Designing a small helical binder for bacterial protoporphyrinogen IX dehydrogenase

This site on bacterial protoporphyrinogen IX dehydrogenase [quinone], an enzyme of heme synthesis, posed a problem of mixed chemistry. Greasy side chains lay close to charged ones, so a binder had to cover hydrocarbon without stranding charges away from water. All structures and binding changes described here were computed, not measured.

The target sequence: MEKTVGILYSSVDGQTLKICKEIVTHIENAGFKTELFDINDFQSSISKYSIFVIGASIRYGKHNKKVTEFIETHKNELENTNSAFFSVNLVARKPEKSHYNTNPYVIKFFNATTWQPKLIDVFAGRLDYQSYSFVDRMLIKMIMKMTNGPTKTNQPIEFTDWNRVKAFSQKILTT

The starting binder, a 64-residue minibinder: SEEERREIEAEKARLIRKLMTARMNLARAKRNGDSEERIRALAKEVDDALDELAQFLHSRPKGQ

Structure prediction before any mutation:
């Protein structure tokens, strides 16, 4: 039996895609096949995969509506196939909010759905001060200072814990 | 659309007001000598409001 991992992403700034590509690398190095899809271009059957992984980032304080719609549209397939989910959000940079049961966005998302994937995780993304308007940049910088986060604006800051991404990839392989 | 932009700016304003209210409540509790337990709970509310505002702003592309 061929084991292929399906991975679907919804990305805003490219960090969710970067995380998905690292997951692909770990899985393929372990000898398994992967298929990677942008949520806007999914044209496959979920049931063909040994596990189906959905990675989603936050836009305007919520996961993309397309992610919710995808899950509702494909609920029966997702429930009859091993499935996994991860969120990418800024709040996950804080250790006390860096797990599926402590991250407010993951908690809120699963309180609003009946889908129960076998694996749930959350990763911090990246912060690029240069990508914001002046006013928003100053507000985010103030918030980072008040929460003891980085305030240097000369290059993107990557909060992603790649060891946790590797660990999540290993859980995918044993599910 | 222009309606979406107004909704985004209204939510930003709401989150800022939520943060300011949380900060005011914490300051008042400290002035009143409220219990350490009460002060810790209010400090958490401030921290949560900061995180919520940061996450909202973080999701906005430049110029939108």

The binder met the target mainly through its second helix. Each design was made from the best one so far, called the baseline, and compared with it.

Q55M in the binder was predicted to strengthen binding. Gln55, on the second helix, had rested against target Ile58, Asn89, Leu90 and Tyr105, hydrogen bonding to the backbone of Leu90 and Val91. Methionine gave up those bonds but kept the packing and extended it to Val91. A flexible, nonpolar chain apparently suited this largely greasy pocket, and Q55M entered the baseline.

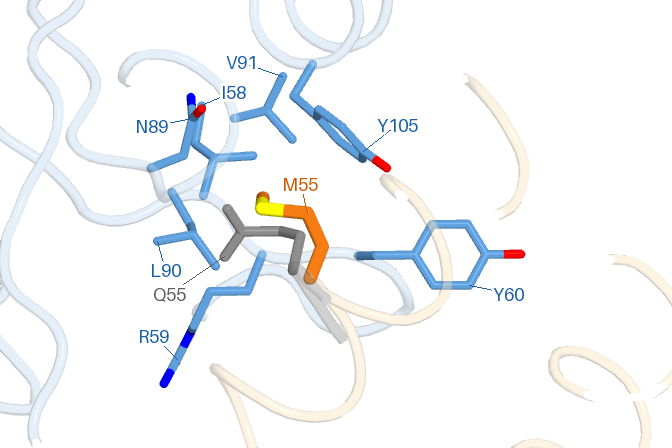
Q55M near target Ile58, Asn89, Leu90, Val91 and Tyr105, with the old side chain gray, the new one orange and target residues blue. Only one of the repeated predictions is pictured each time, with dashes for its possible hydrogen bonds; the text goes by what most predictions agree on, which may be fewer bonds.

With L15Y, L50I and M55G together, the predicted binding was far looser than the baseline's. No reliable pose emerged. Binder Leu15 had made no steady contact, whereas Leu50 had covered target Ile143, Met146 and Thr147. Glycine would empty the Met55 pocket and loosen the helix, a plausible cause, though the mutations were not separated.

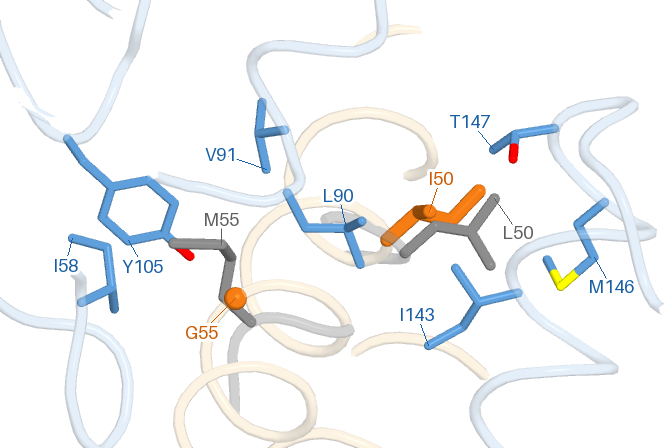
M55G and L50I with target Ile58, Leu90, Val91, Tyr105, Ile143, Met146 and Thr147.

L50Q left the predicted affinity lower. Glutamine still reached target Met146 but lost Ile143 and Thr147. A polar amide was probably a poor cover for this hydrophobic face of the target helix.

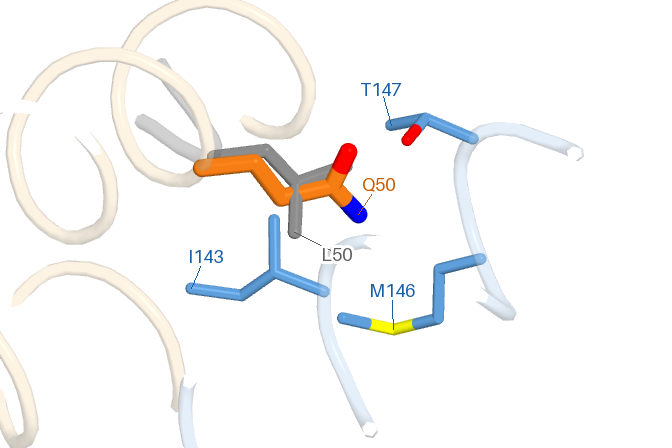
L50Q beside target Ile143, Met146 and Thr147.

The D47S variant bound more weakly in the prediction. Asp47, on the binder's second helix, had formed salt bridges with target Lys94 and Lys97, while serine only grazed Lys94. Losing that attraction seemingly outweighed any relief from the nearby like charge of target Glu96.

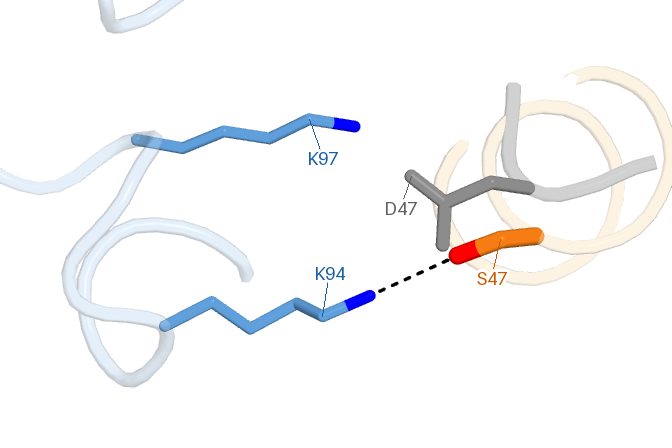
D47S with target Lys94 and Lys97.

R23M, in the binder's first helix, was predicted to leave binding about as it was. Both side chains leaned on target Met146, suggesting that the contact depended little on arginine's charge. Arg23 stayed.

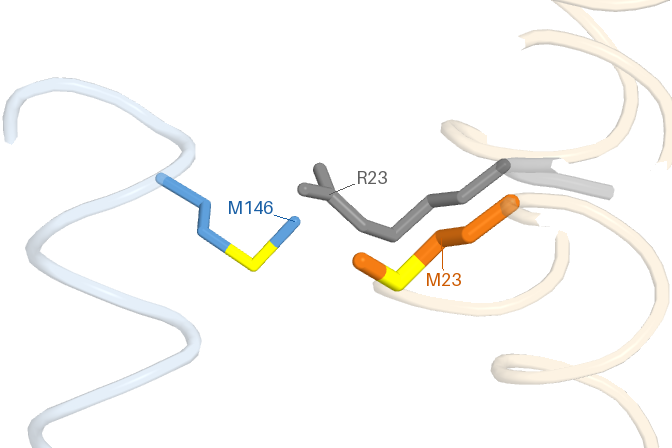
R23M next to target Met146.

Combining D47S, F56H and P61R gave a binder predicted to be tighter than the baseline. Ser47 now hydrogen bonded to target Lys94, and His56 lay against target Tyr60 as phenylalanine had. In the binder's tail, Pro61 had touched target Ser131 and Tyr132; arginine kept Tyr132 and added a salt bridge to Asp13. Binder Ser59 also gained backbone hydrogen bonds to target Arg59 and Tyr60.

Since D47S alone had fared worse, the benefit presumably came from one or both of its companions, with the new salt bridge an attractive but unisolated explanation. All three mutations were carried forward.

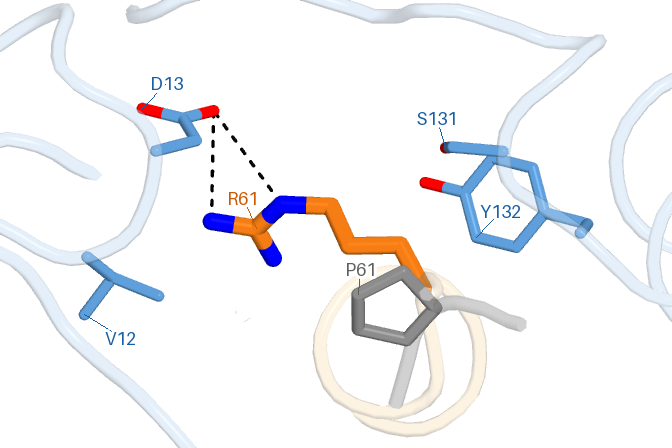
P61R with target Val12, Asp13, Ser131 and Tyr132.

I39V left the computed affinity roughly where it was. Neither side chain at this second-helix position steadily touched the target, so trimming a methyl group had little to disturb. Ile39 was retained.

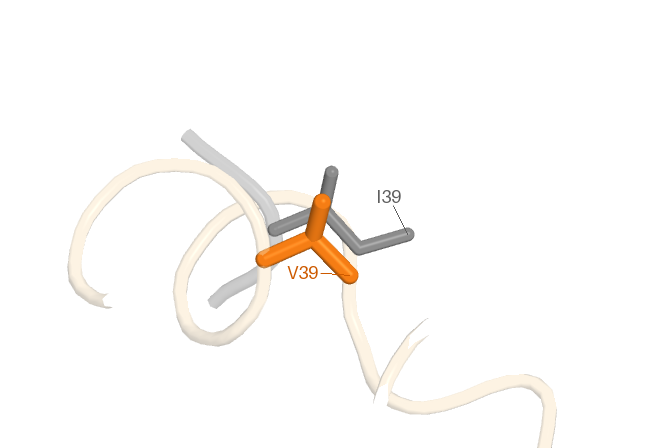
I39V, with no target residue close enough to be drawn.

The D51I variant was predicted to bind far more weakly. Binder Asp51 had paired with target Lys94 and Lys97 while packing against Val91. Isoleucine still touched Val91 and Lys97 but could not balance a charge, and the neighboring links from binder Ser47 and Asp48 to those lysines disappeared too. The carboxylate seemed to anchor this whole polar cluster.

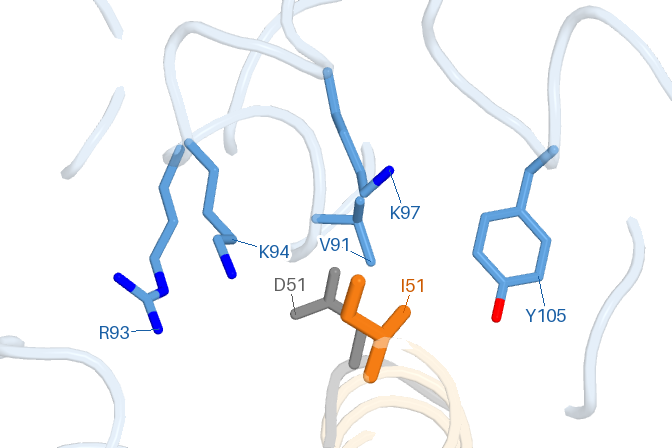
D51I among target Val91, Arg93, Lys94, Lys97 and Tyr105.

M55E, H58W and R61P together weakened the predicted binding. Glu55 recovered the backbone hydrogen bonds that glutamine had made, but lost the packing on target Val91 and put a charge in a greasy pocket. Trp58 kept histidine's contacts with target Leu90 and the Arg126 backbone, adding Asn89 and Tyr132. Pro61 shifted to target Tyr60 and gave up the Asp13 salt bridge. Positions 55 and 61 offered likely costs, but the blame could not be divided.

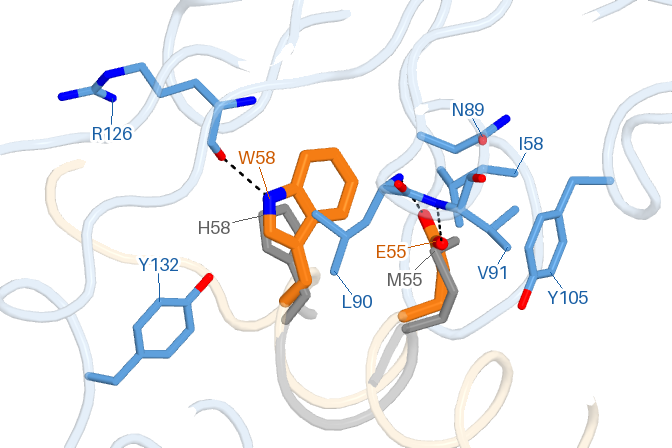
H58W and M55E with target Ile58, Asn89, Leu90, Val91, Tyr105, Arg126 and Tyr132.

With Q64F, the binder was predicted to be on par with the baseline. The terminal glutamine had rested on target Arg59; phenylalanine lay against Val12 and Asp13 and bonded to Arg59 through its backbone. Contacts at a presumably mobile chain end may have been worth little, and the mutation was dropped.

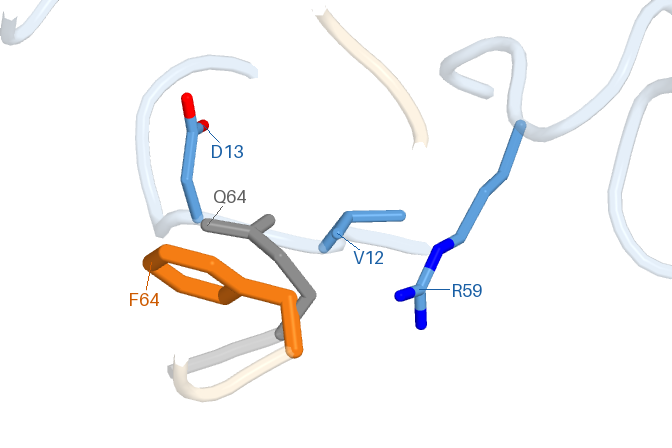
Q64F near target Val12, Asp13 and Arg59.

M55Y, L57K and R61S left the predicted affinity far lower. The complex had no trustworthy pose, so only the old contacts offered clues. Tyrosine may have crowded the Met55 pocket, lysine put a charge where Leu57 had covered target Leu139 and Ile140, and serine could not replace Arg61's salt bridge. Any of these might have contributed.

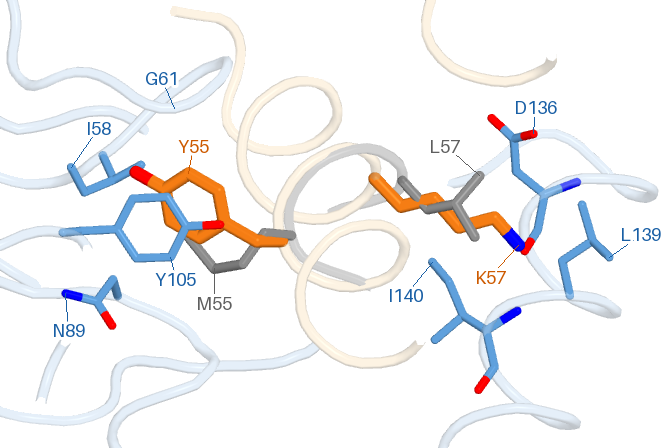
M55Y and L57K, with the variant laid onto the earlier design's pose, near target Ile58, Asn89, Tyr105, Asp136, Leu139 and Ile140.

The H58E variant bound far more weakly in the model. Binder His58, late in the second helix, had packed against target Leu90 and hydrogen bonded to the backbone of Arg126. Glutamate did neither and merely brushed Tyr132, while binder Ser59 lost its backbone bonds to target Arg59 and Tyr60. A carboxylate probably fitted poorly where a ring had lain against a leucine.

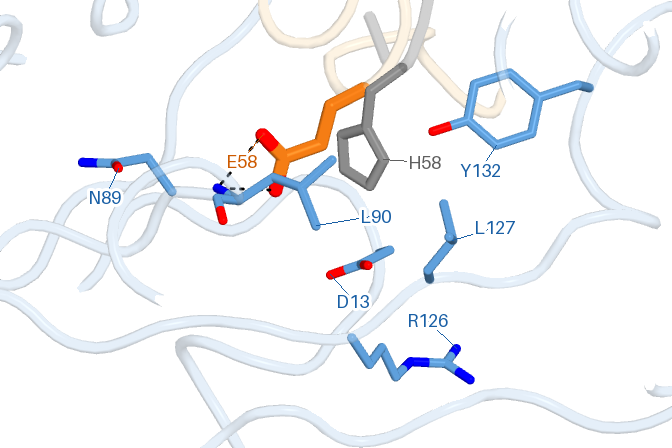
H58E with target Asn89, Leu90, Arg126, Leu127 and Tyr132.

D48W, D51P and A54K in the binder were predicted to weaken binding greatly. No dependable pose was found. The set removed the aspartates facing target Lys94 and Lys97, placed a proline within the second helix, and introduced a charge where Ala54 had touched target Ile143. Each was a plausible liability.

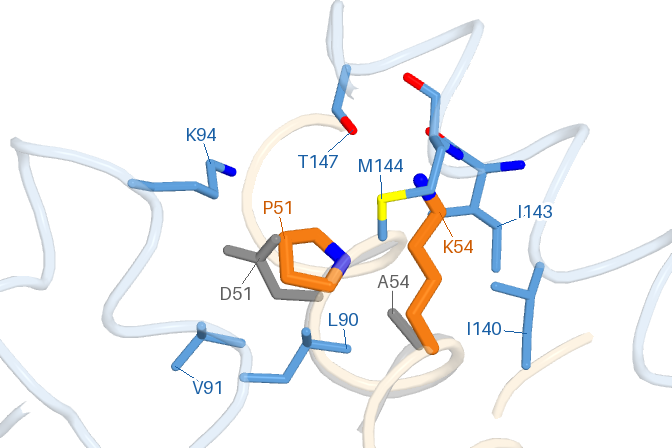
D51P and A54K, with the variant laid onto the earlier design's pose, near target Leu90, Val91, Lys94, Ile140, Ile143 and Met144.

Q64N gave predicted binding level with the baseline. The shorter amide lost glutamine's contact with target Arg59 and found no steady replacement, again suggesting that the binder's last residue mattered little. Gln64 remained.

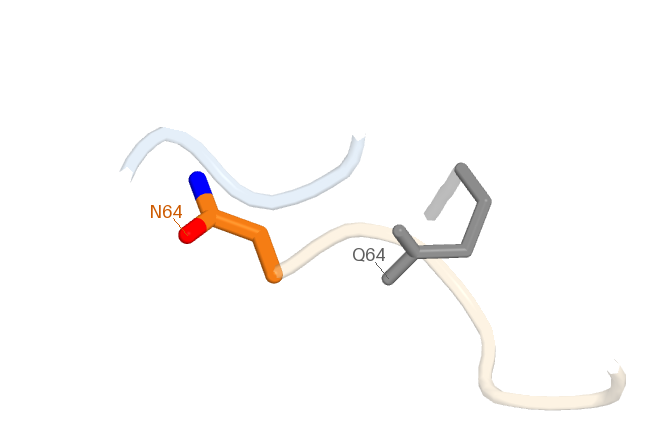
Q64N, with the old binder laid onto the new pose and no target residue close enough to be drawn.

K12M, L57H and G63L together left the computed affinity far lower. Met12, in the binder's first helix, lost lysine's salt bridge to target Asp136. His57 still touched target Leu139 and Ile140 but no longer Asp136, and Leu63 only skimmed target Val12 and Arg59, where glycine had made no steady contact. The lost charge pair and the more polar residue on a greasy patch were both suspects.

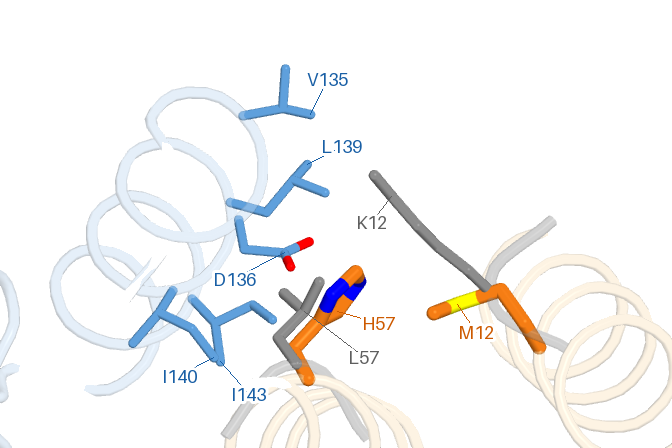
L57H and K12M with target Val135, Asp136, Leu139, Ile140 and Ile143.

The R61K variant was predicted to bind much like the baseline. Lysine preserved the salt bridge to target Asp13 and the packing on Tyr132, and also touched Ser131. Either long, positive side chain appeared to serve, and Arg61 was kept.

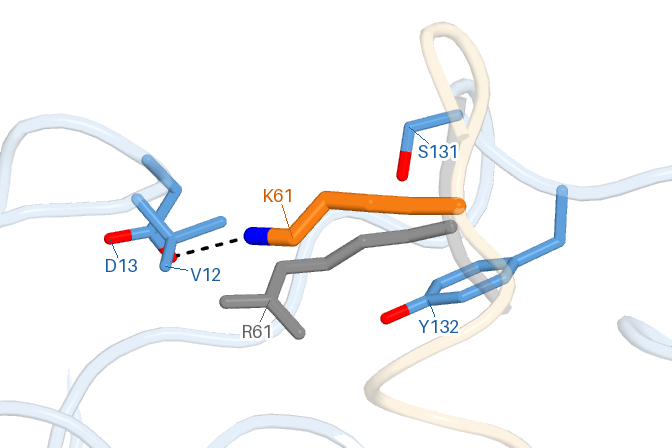
R61K near target Val12, Asp13, Ser131 and Tyr132.

A54L in the binder strengthened the predicted binding. Alanine, on the second helix, had reached only target Ile143, whereas leucine also met Leu90, Ile140 and Met144. It apparently filled hydrophobic space that the methyl group had left open. Binder His58 meanwhile traded its hydrogen bond to target Arg126 for one to Tyr132, and A54L was kept.

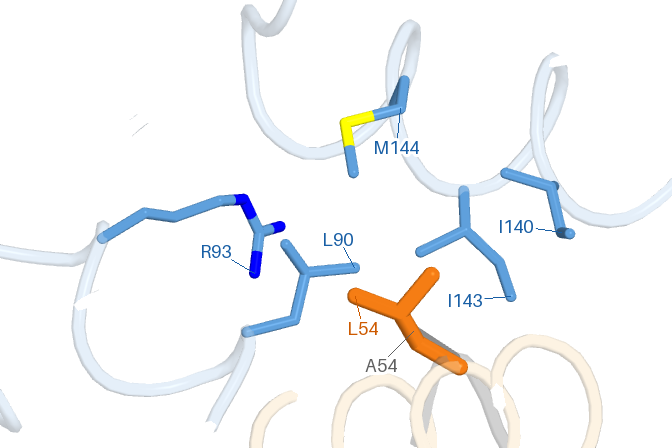
A54L among target Leu90, Arg93, Ile140, Ile143 and Met144.

That design was the best overall, carrying D47S, A54L, Q55M, F56H and P61R. It had a confidently modelled interface and was predicted to bind far better than the starting binder.

The final sequence: SEEERREIEAEKARLIRKLMTARMNLARAKRNGDSEERIRALAKEVSDALDELLMHLHSRRKGQ

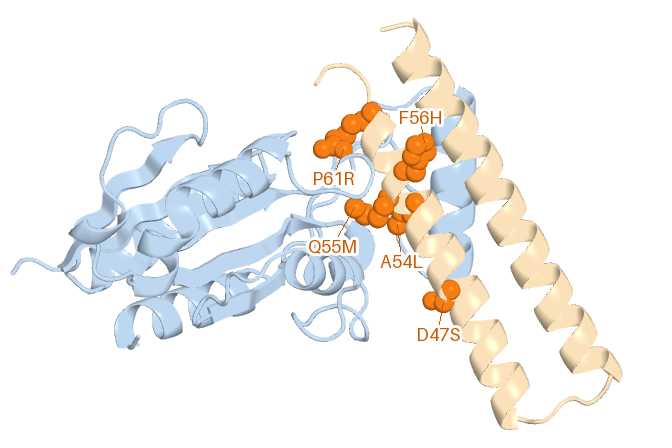
The whole final complex, with the target pale blue, the binder pale orange and side chains that differ from the start as orange spheres.

The predictions favored a nonpolar core on the binder's second helix: leucines at 50, 54 and 57 against the target helix running through Leu139 to Met146, and methionine at 55 in the pocket by target Leu90, Val91 and Tyr105. Beside that core, they favored His58 against target Leu90 and Asp51 facing target Lys94 and Lys97. The best design also paired Asp48 with target Lys97, Lys12 and Arg60 with target Asp136, and a positive residue at 61 with target Asp13, though those pairs were never removed singly.

Binder positions 23, 39 and 64 tolerated the substitutions tried. The predictions argued against a polar residue at 50, an acid at 58, and losing the acid at 51, or at 47 without other changes. More tentatively, since they came in combinations, charges in the greasy core and glycine or proline within the binding helix were also disfavored.